The target is a DUF2190 domain-containing protein.

Target sequence: MLTNKRILVANYVAATAIASHQLVAYGDADDQIKTGTGTAGEKLLGASTDATAAIGERADVVLLGPTPVMYGGVVTRGDRIKADAQGRAVAAAEGDVSVGEALISGAVGDIGSVFIGR

Starting antibody Fv, numbered sequentially along each chain: VH: QVQLQQSGPRLVRPSQTLSLTCAISGDSVTKDYAAWSWIRQSPSRGLEWLGRTFPFNQWTDDYAVSVKSRITVNPDTSRNQFTLQLNSVTPEDTALYYCARTDGSEYRAHHYFAYWGQGTLVTVSS VL: QSALTQPASVSGSPGQSITISCTGTSSDGGGLLFVSWYQQHPDKAPKVLLYEVSKRPSGVSSRFSGSKSGNTASLTISGLQAEDQADYHCSSIAKNNAQVFGGGTKLTVL

The two are predicted to dock like this:
Amino acid sequence: MLTNKRILVANYVAATAIASHQLVAYGDADDQIKTGTGTAGEKLLGASTDATAAIGERADVVLLGPTPVMYGGVVTRGDRIKADAQGRAVAAAEGDVSVGEALISGAVGDIGSVFIGR
Amino acid sequence: QVQLQQSGPRLVRPSQTLSLTCAISGDSVTKDYAAWSWIRQSPSRGLEWLGRTFPFNQWTDDYAVSVKSRITVNPDTSRNQFTLQLNSVTPEDTALYYCARTDGSEYRAHHYFAYWGQGTLVTVSS
Amino acid sequence: QSALTQPASVSGSPGQSITISCTGTSSDGGGLLFVSWYQQHPDKAPKVLLYEVSKRPSGVSSRFSGSKSGNTASLTISGLQAEDQADYHCSSIAKNNAQVFGGGTKLTVL
């Protein structure tokens, strides 16, 4: 069981459907988010909580602190984290912009823990 | 108790599509933290993982590079099963095919095949 | 996708201990993450013995143990019994998320 305290949470309007424990990026307008996709230059905002949001609904986003995130590949504790095409946490390479740091090791399909914060 | 029961043809002609079904009892194909795989075995190649599907947002698939252009693994939630489709088969696809499930927990996918089907020997021949 | 390397065969006498190796490639970097081991008797599906290198599922004998050093994982069977005669397979997760298997090892109990 992963138990993580959230330090800072805010809500945003979902421009795309938002799943649980998913990395999210800024949407096209203020107050909006969309699913992270790992596109070069993407500005990741944080991670969703255990709640989902349909398009147009508001979603809570962890902006700072440890939170569960679905892993999309091999992640080692301490890795810098970016999104894959489905908004899952993957290890960031040198030069990638990251959203935080992995707190536990894991692989594809794990719900891991990421400290969200630059 | 979770059980995986396979069905499908045992003989397929070259260039056709191999289709196998894995029926699940004792649990749901939508079970959290489970992944559903197809694995085949032949004397020359041993055990060979082909692909898996599991739910996250939508169904997420991972396929082995050697078959990625020809394979589809599909869940069927209404029938509580998942299928393998392997297109354009050749005699090299002759093997004993297994379906299998990995298990996990909320924070740990343990990445081992806890449950296996009984196996289906498929021959690809004219 | 690279297979994990296992010896083709090993043998031992009843009561002895034997070790089967499973070596990943250095170029993969992740070829030995979450190593699992399977026992397979003739005409049967594989059965898991160990996962995450050394953990045993419920119902698996403590005679089976596992370890890893560098790029090599090892399965050790202590107190060898006639029923241990089988094929043994290792498996792990590669960095590209593929599950990979070793070539298998035939264990003969003499």

Every structure and outcome here reflects how a structure prediction model sees the interface, and none comes from an experiment.

The first design makes the change R52→Y in heavy-chain CDR-H2, where the arginine only grazes target V108. In silico, this should lower affinity, so the starting design stays the best so far. The model cannot place the variant with confidence, which leaves no new contacts to inspect. The arginine's faint contact hardly explains the loss; perhaps its charge or flexibility supports the neighboring loops in a way a rigid ring cannot.

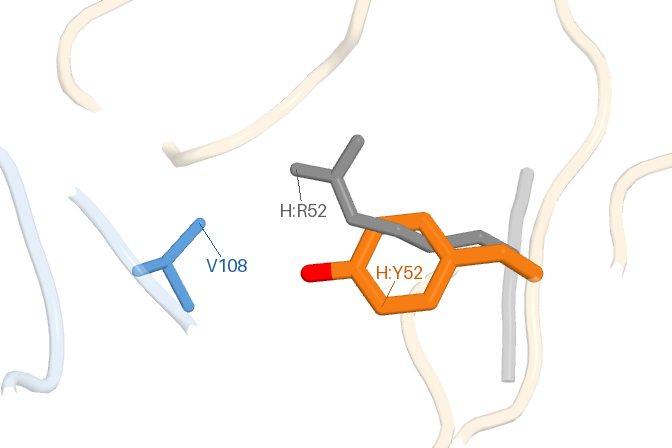
Heavy-chain R52→Y beside target V108, with the old side chain in gray, the new one in orange and the target in blue. Only one of the repeated predictions is pictured each time, with dashes for its possible hydrogen bonds; a bond that most other predictions lack is treated as absent in the text.

Light-chain A94→G removes a methyl group in CDR-L3 that lightly brushes target V74. This design is predicted to underperform the best design so far, and its binding geometry is uncertain. Glycine gives a backbone more freedom than alanine does, so the cost may come from a looser loop.

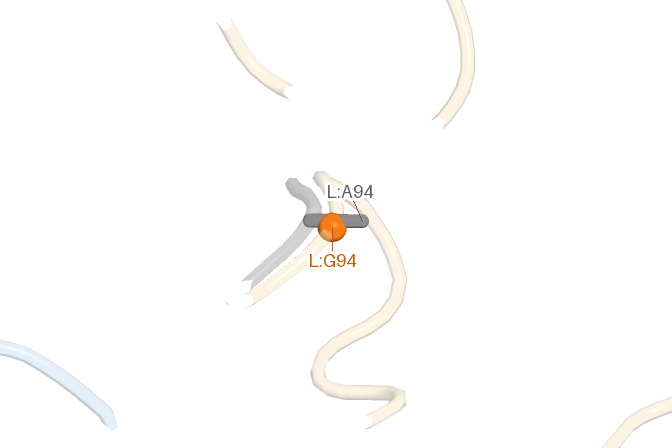
Light-chain A94→G, with no target residue near enough to draw.

Heavy-chain F54→E puts a carboxylate in place of a CDR-H2 ring that makes marginal contact with target R88 and V108. Modelled engagement of the target wanes, and no reliable arrangement of the complex emerges. A nearby arginine does not guarantee a useful salt bridge. Glutamate is costly to strip of water, and it probably fills this space less well than phenylalanine.

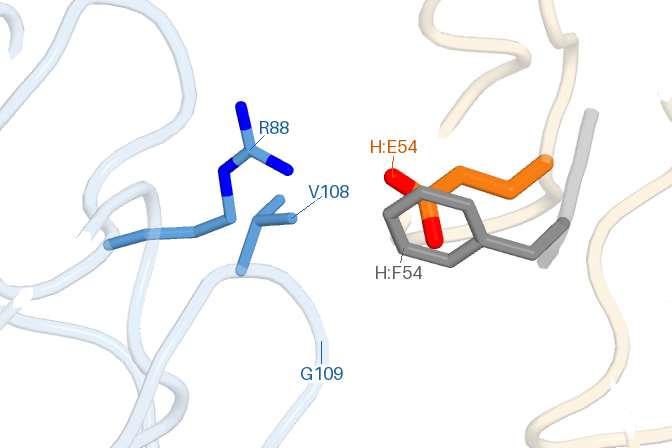
Heavy-chain F54→E with target R88, V108 and G109.

Light-chain I93→V shortens a CDR-L3 side chain that has no consistent contact with the target. Per the model, binding moves downward. The variant has no dependable pose, and the contacts do not explain the result. One possibility is that isoleucine's extra carbon helps pack the loop into shape.

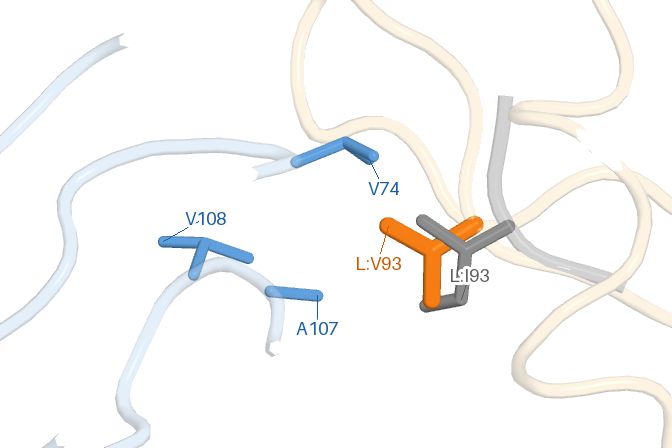
Light-chain I93→V with target V74, A107 and V108.

Light-chain F34→T changes a CDR-L1 residue whose ring rests against target G106 and A107. In the prediction, this seems to hurt binding, and the model is unsure how the partners meet. Glycine and alanine leave the target's backbone accessible to a broad, flat ring. The much smaller threonine probably cannot cover that surface.

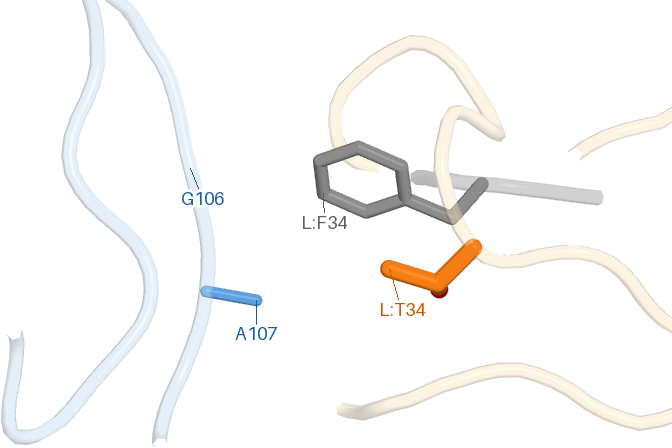
Light-chain F34→T with target G106 and A107.

Heavy-chain T60→A trims a CDR-H2 residue that just reaches target Q86 and R88. Computed affinity for the target falls. Without a trustworthy pose, the reason is tentative: threonine may offer a useful polar edge beside these residues, or its branched side chain may steady the local backbone.

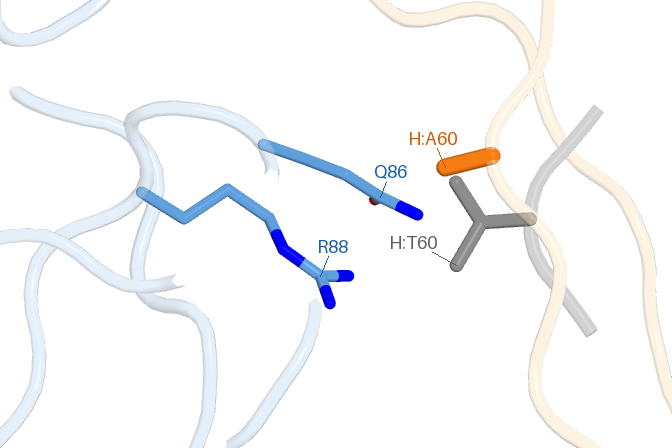
Heavy-chain T60→A with target Q86 and R88.

Light-chain N97→D alters a CDR-L3 asparagine that hydrogen-bonds to the backbone of target G72 and lies against target V108. The design ranks below the best design so far in predicted binding, so the starting sequence still stands. The new contacts cannot be read with confidence. Aspartate has nearly the same shape, but it is charged and lacks the amide's hydrogen-bond donor. If asparagine donates to a backbone carbonyl here, aspartate would turn that attraction into repulsion.

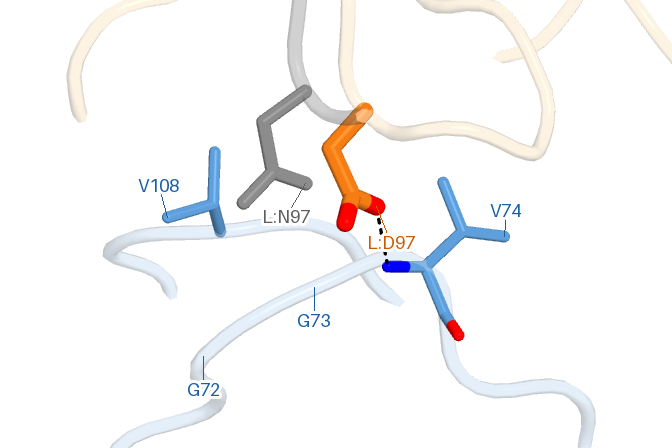
Light-chain N97→D with target G72, G73, V74 and V108.

Heavy-chain Y107→I replaces a CDR-H3 ring that packs against target L2 and I111. Predicted engagement persists about unchanged, and the change is not kept. The isoleucine loses the contact with target L2 and only skims I111. The contacts do not show why this reduced packing is tolerated, but the ring itself appears dispensable.

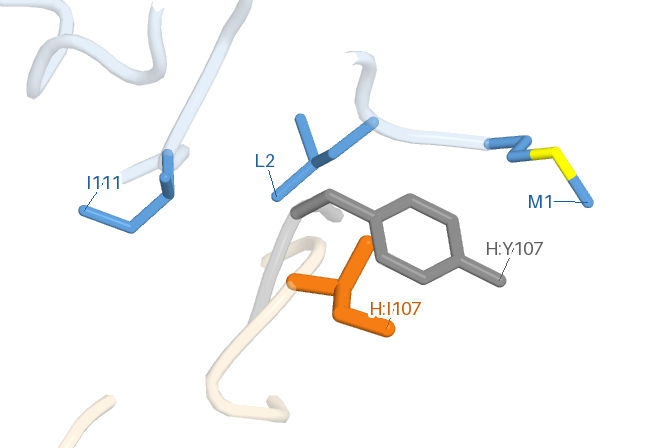
Heavy-chain Y107→I with target M1, L2 and I111.

Heavy-chain Y33→F removes the hydroxyl from a CDR-H1 tyrosine in glancing contact with target I111. According to the model, binding moves upward, and this becomes the best design so far. The phenylalanine now packs against target I111, although heavy-chain H111 stops packing against target V108. A likely explanation is that a ring without a polar tip settles more readily against a hydrocarbon side chain. The change is carried forward.

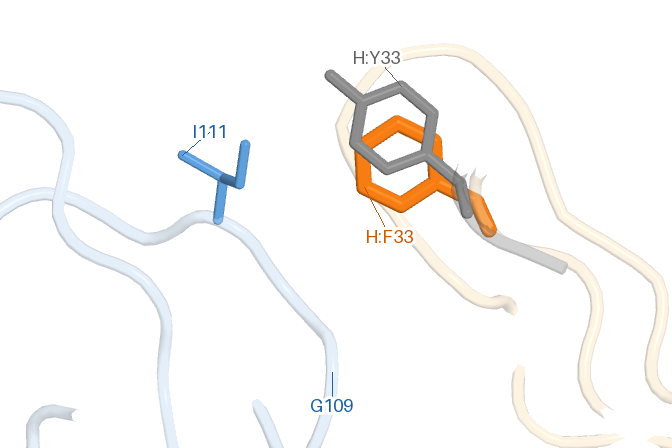
Heavy-chain Y33→F with target G109 and I111.

On that background, light-chain N97→Q lengthens the residue that bonds to the backbone of target G72 and contacts target V108. This seems to hurt predicted binding severely, and asparagine stays. The model finds no convincing placement for the variant. Glutamine keeps the amide but changes its reach, whereas aspartate keeps the reach but changes the chemistry. Since both lose, the site probably needs an amide at just the distance asparagine provides.

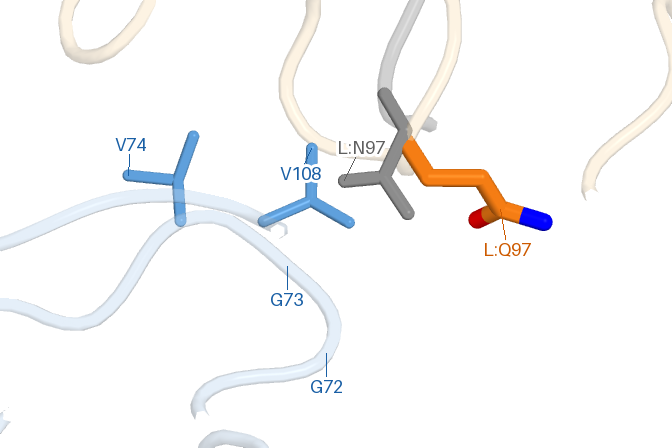
Light-chain N97→Q with target G72, G73, V74 and V108.

Heavy-chain A109→I enlarges a CDR-H3 residue whose backbone hydrogen-bonds to target D110. In silico, the change should raise affinity, and it joins heavy-chain F33 in the best design so far. The backbone bond survives, and the isoleucine now lies against target G109. Its neighbors shift too: heavy-chain R108 gains packing against target D110, while heavy-chain H111 gives up its contact with target A107 and its hydrogen bond to D110, and bonds to the backbone of target V108. The larger side chain plausibly fills the room that a glycine leaves on the target's surface, though the rearrangement may also contribute.

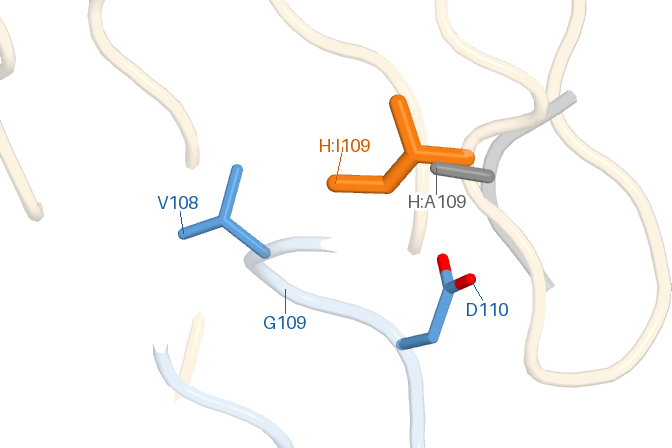
Heavy-chain A109→I with target V108, G109 and D110.

Heavy-chain D103→G removes a charged CDR-H3 side chain that makes no lasting contact with the target. The design is predicted to outperform the best design so far and takes its place, retaining heavy-chain F33 and I109. The glycine has no steady contact either, but heavy-chain R108 gains a hydrogen bond to the backbone of target S105. The benefit therefore looks indirect. Glycine may let the loop bend more favorably, or removing the negative charge may free the arginine to turn toward the target.

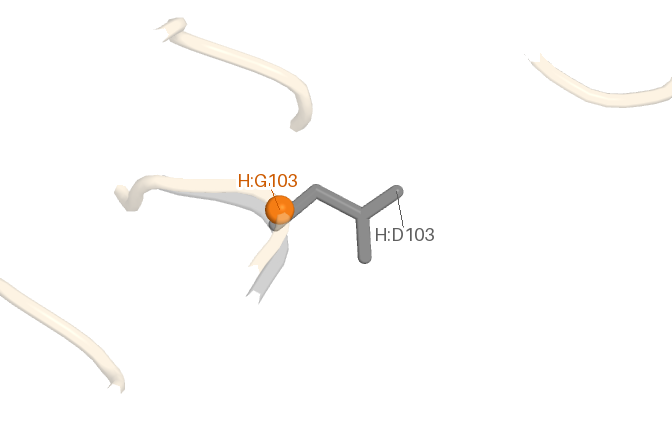
Heavy-chain D103→G, with no target residue close enough to show.

Light-chain A98→E adds a charge at a CDR-L3 position with no regular partner on the target. Modelled engagement stays about the same, and alanine is retained. The glutamate also finds no partner, so it may simply face the solvent, where a charge costs little and earns little.

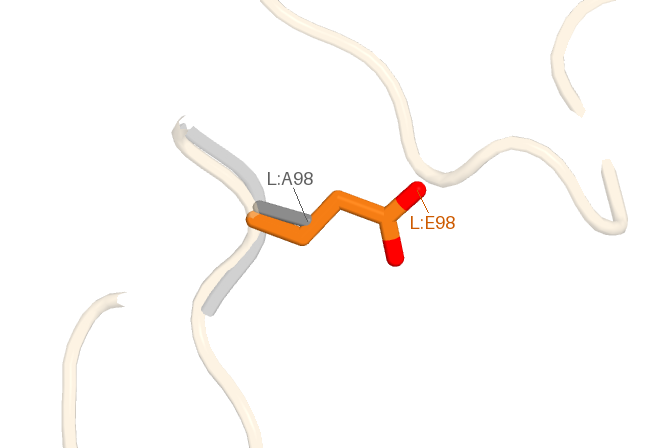
Light-chain A98→E, with no target residue within drawing range.

Light-chain G29→V adds a branched side chain in CDR-L1, where the glycine has no stable contact with the target. Per the model, binding moves neither up nor down to any clear degree, and the change is set aside. Valine makes no stable contact either. The loop seems to accommodate the bulk without bringing it to bear on the target.

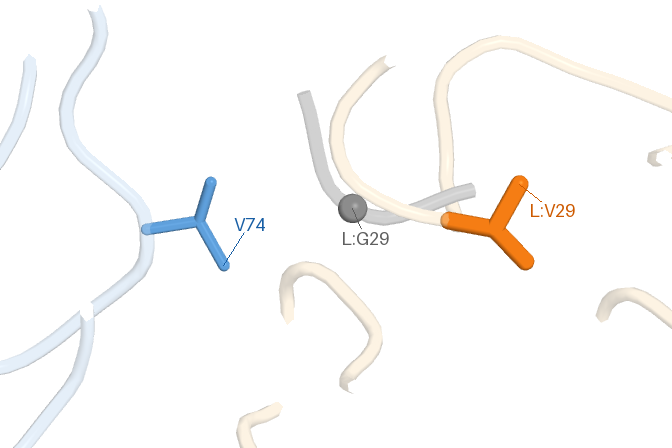
Light-chain G29→V with target V74.

Heavy-chain N57→F puts a ring in place of a CDR-H2 asparagine that sits against target A19. The change seems binding-neutral in the prediction and is not carried forward. Phenylalanine keeps the contact with target A19 and adds one with Q22. An added contact need not be an added benefit: covering part of a polar glutamine with a nonpolar ring may cost about as much as it gains.

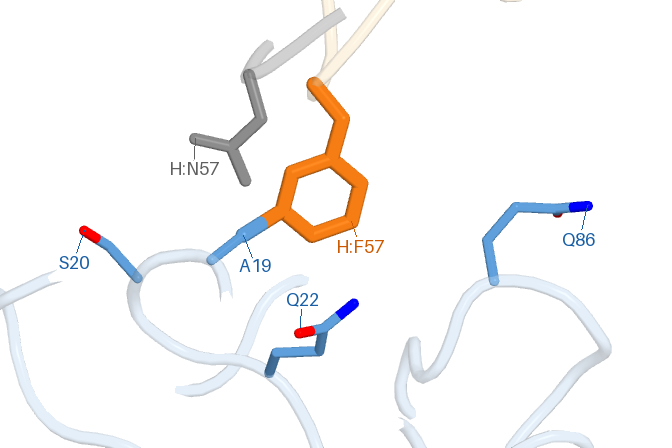
Heavy-chain N57→F with target A19, S20, Q22 and Q86.

The best design overall combines heavy-chain Y33→F, A109→I and D103→G with the starting light chain. Its predicted binding is far better than that of the starting design, and its interface is modelled with confidence.

Final sequence: VH: QVQLQQSGPRLVRPSQTLSLTCAISGDSVTKDFAAWSWIRQSPSRGLEWLGRTFPFNQWTDDYAVSVKSRITVNPDTSRNQFTLQLNSVTPEDTALYYCARTGGSEYRIHHYFAYWGQGTLVTVSS VL: QSALTQPASVSGSPGQSITISCTGTSSDGGGLLFVSWYQQHPDKAPKVLLYEVSKRPSGVSSRFSGSKSGNTASLTISGLQAEDQADYHCSSIAKNNAQVFGGGTKLTVL

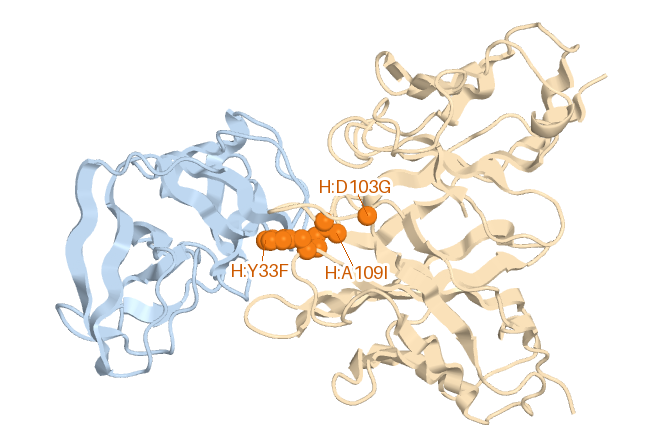
The whole final complex, with the target in pale blue, the binder in pale orange and the side chains that differ from the start as orange spheres.

The predictions favor a binder that covers the target's stretch from S105 to I111 with nonpolar side chains while hydrogen-bonding to its backbone. CDR-H3 does much of this work. Heavy-chain I109 covers target G109 and bonds through its backbone to D110, and this bulky hydrophobic residue is preferred over alanine. Heavy-chain R108 forms a salt bridge with target D110 and bonds to the backbone of S105, while heavy-chain H111 bonds to the backbone of target V108. Neither is varied, so their importance is inferred from the structure alone. Heavy-chain Y107 rests against target M1, L2 and I111 and pairs backbone to backbone with I111, though isoleucine does about as well there in the starting design. At heavy-chain 103, glycine is favored over aspartate, apparently for its effect on the loop.

Around this center, the favored design presents aromatic rings: heavy-chain F33 against target I111, heavy-chain F54 against target G109, the untested heavy-chain F56 against target M70 and I111, and light-chain F34 against target V74 and G106. Light-chain 97 is best left as asparagine, whose short amide suits the site by target G72 and V108. Light-chain I93, which contacts target A107 in the final complex, is preferred over valine.

The predictions argue against a hydroxyl on the ring at heavy-chain 33, an acid at heavy-chain 54 or light-chain 97, a small polar residue at light-chain 34, and above all a longer amide at light-chain 97. They also favor keeping heavy-chain R52 and T60 and light-chain A94, despite their faint contacts. Extra bulk or charge at heavy-chain 57 and light-chain 29 and 98 brings no clear predicted gain in the forms tried, whereas the gains accompany closer nonpolar packing against target G109 and I111 and new hydrogen bonds to the nearby target backbone.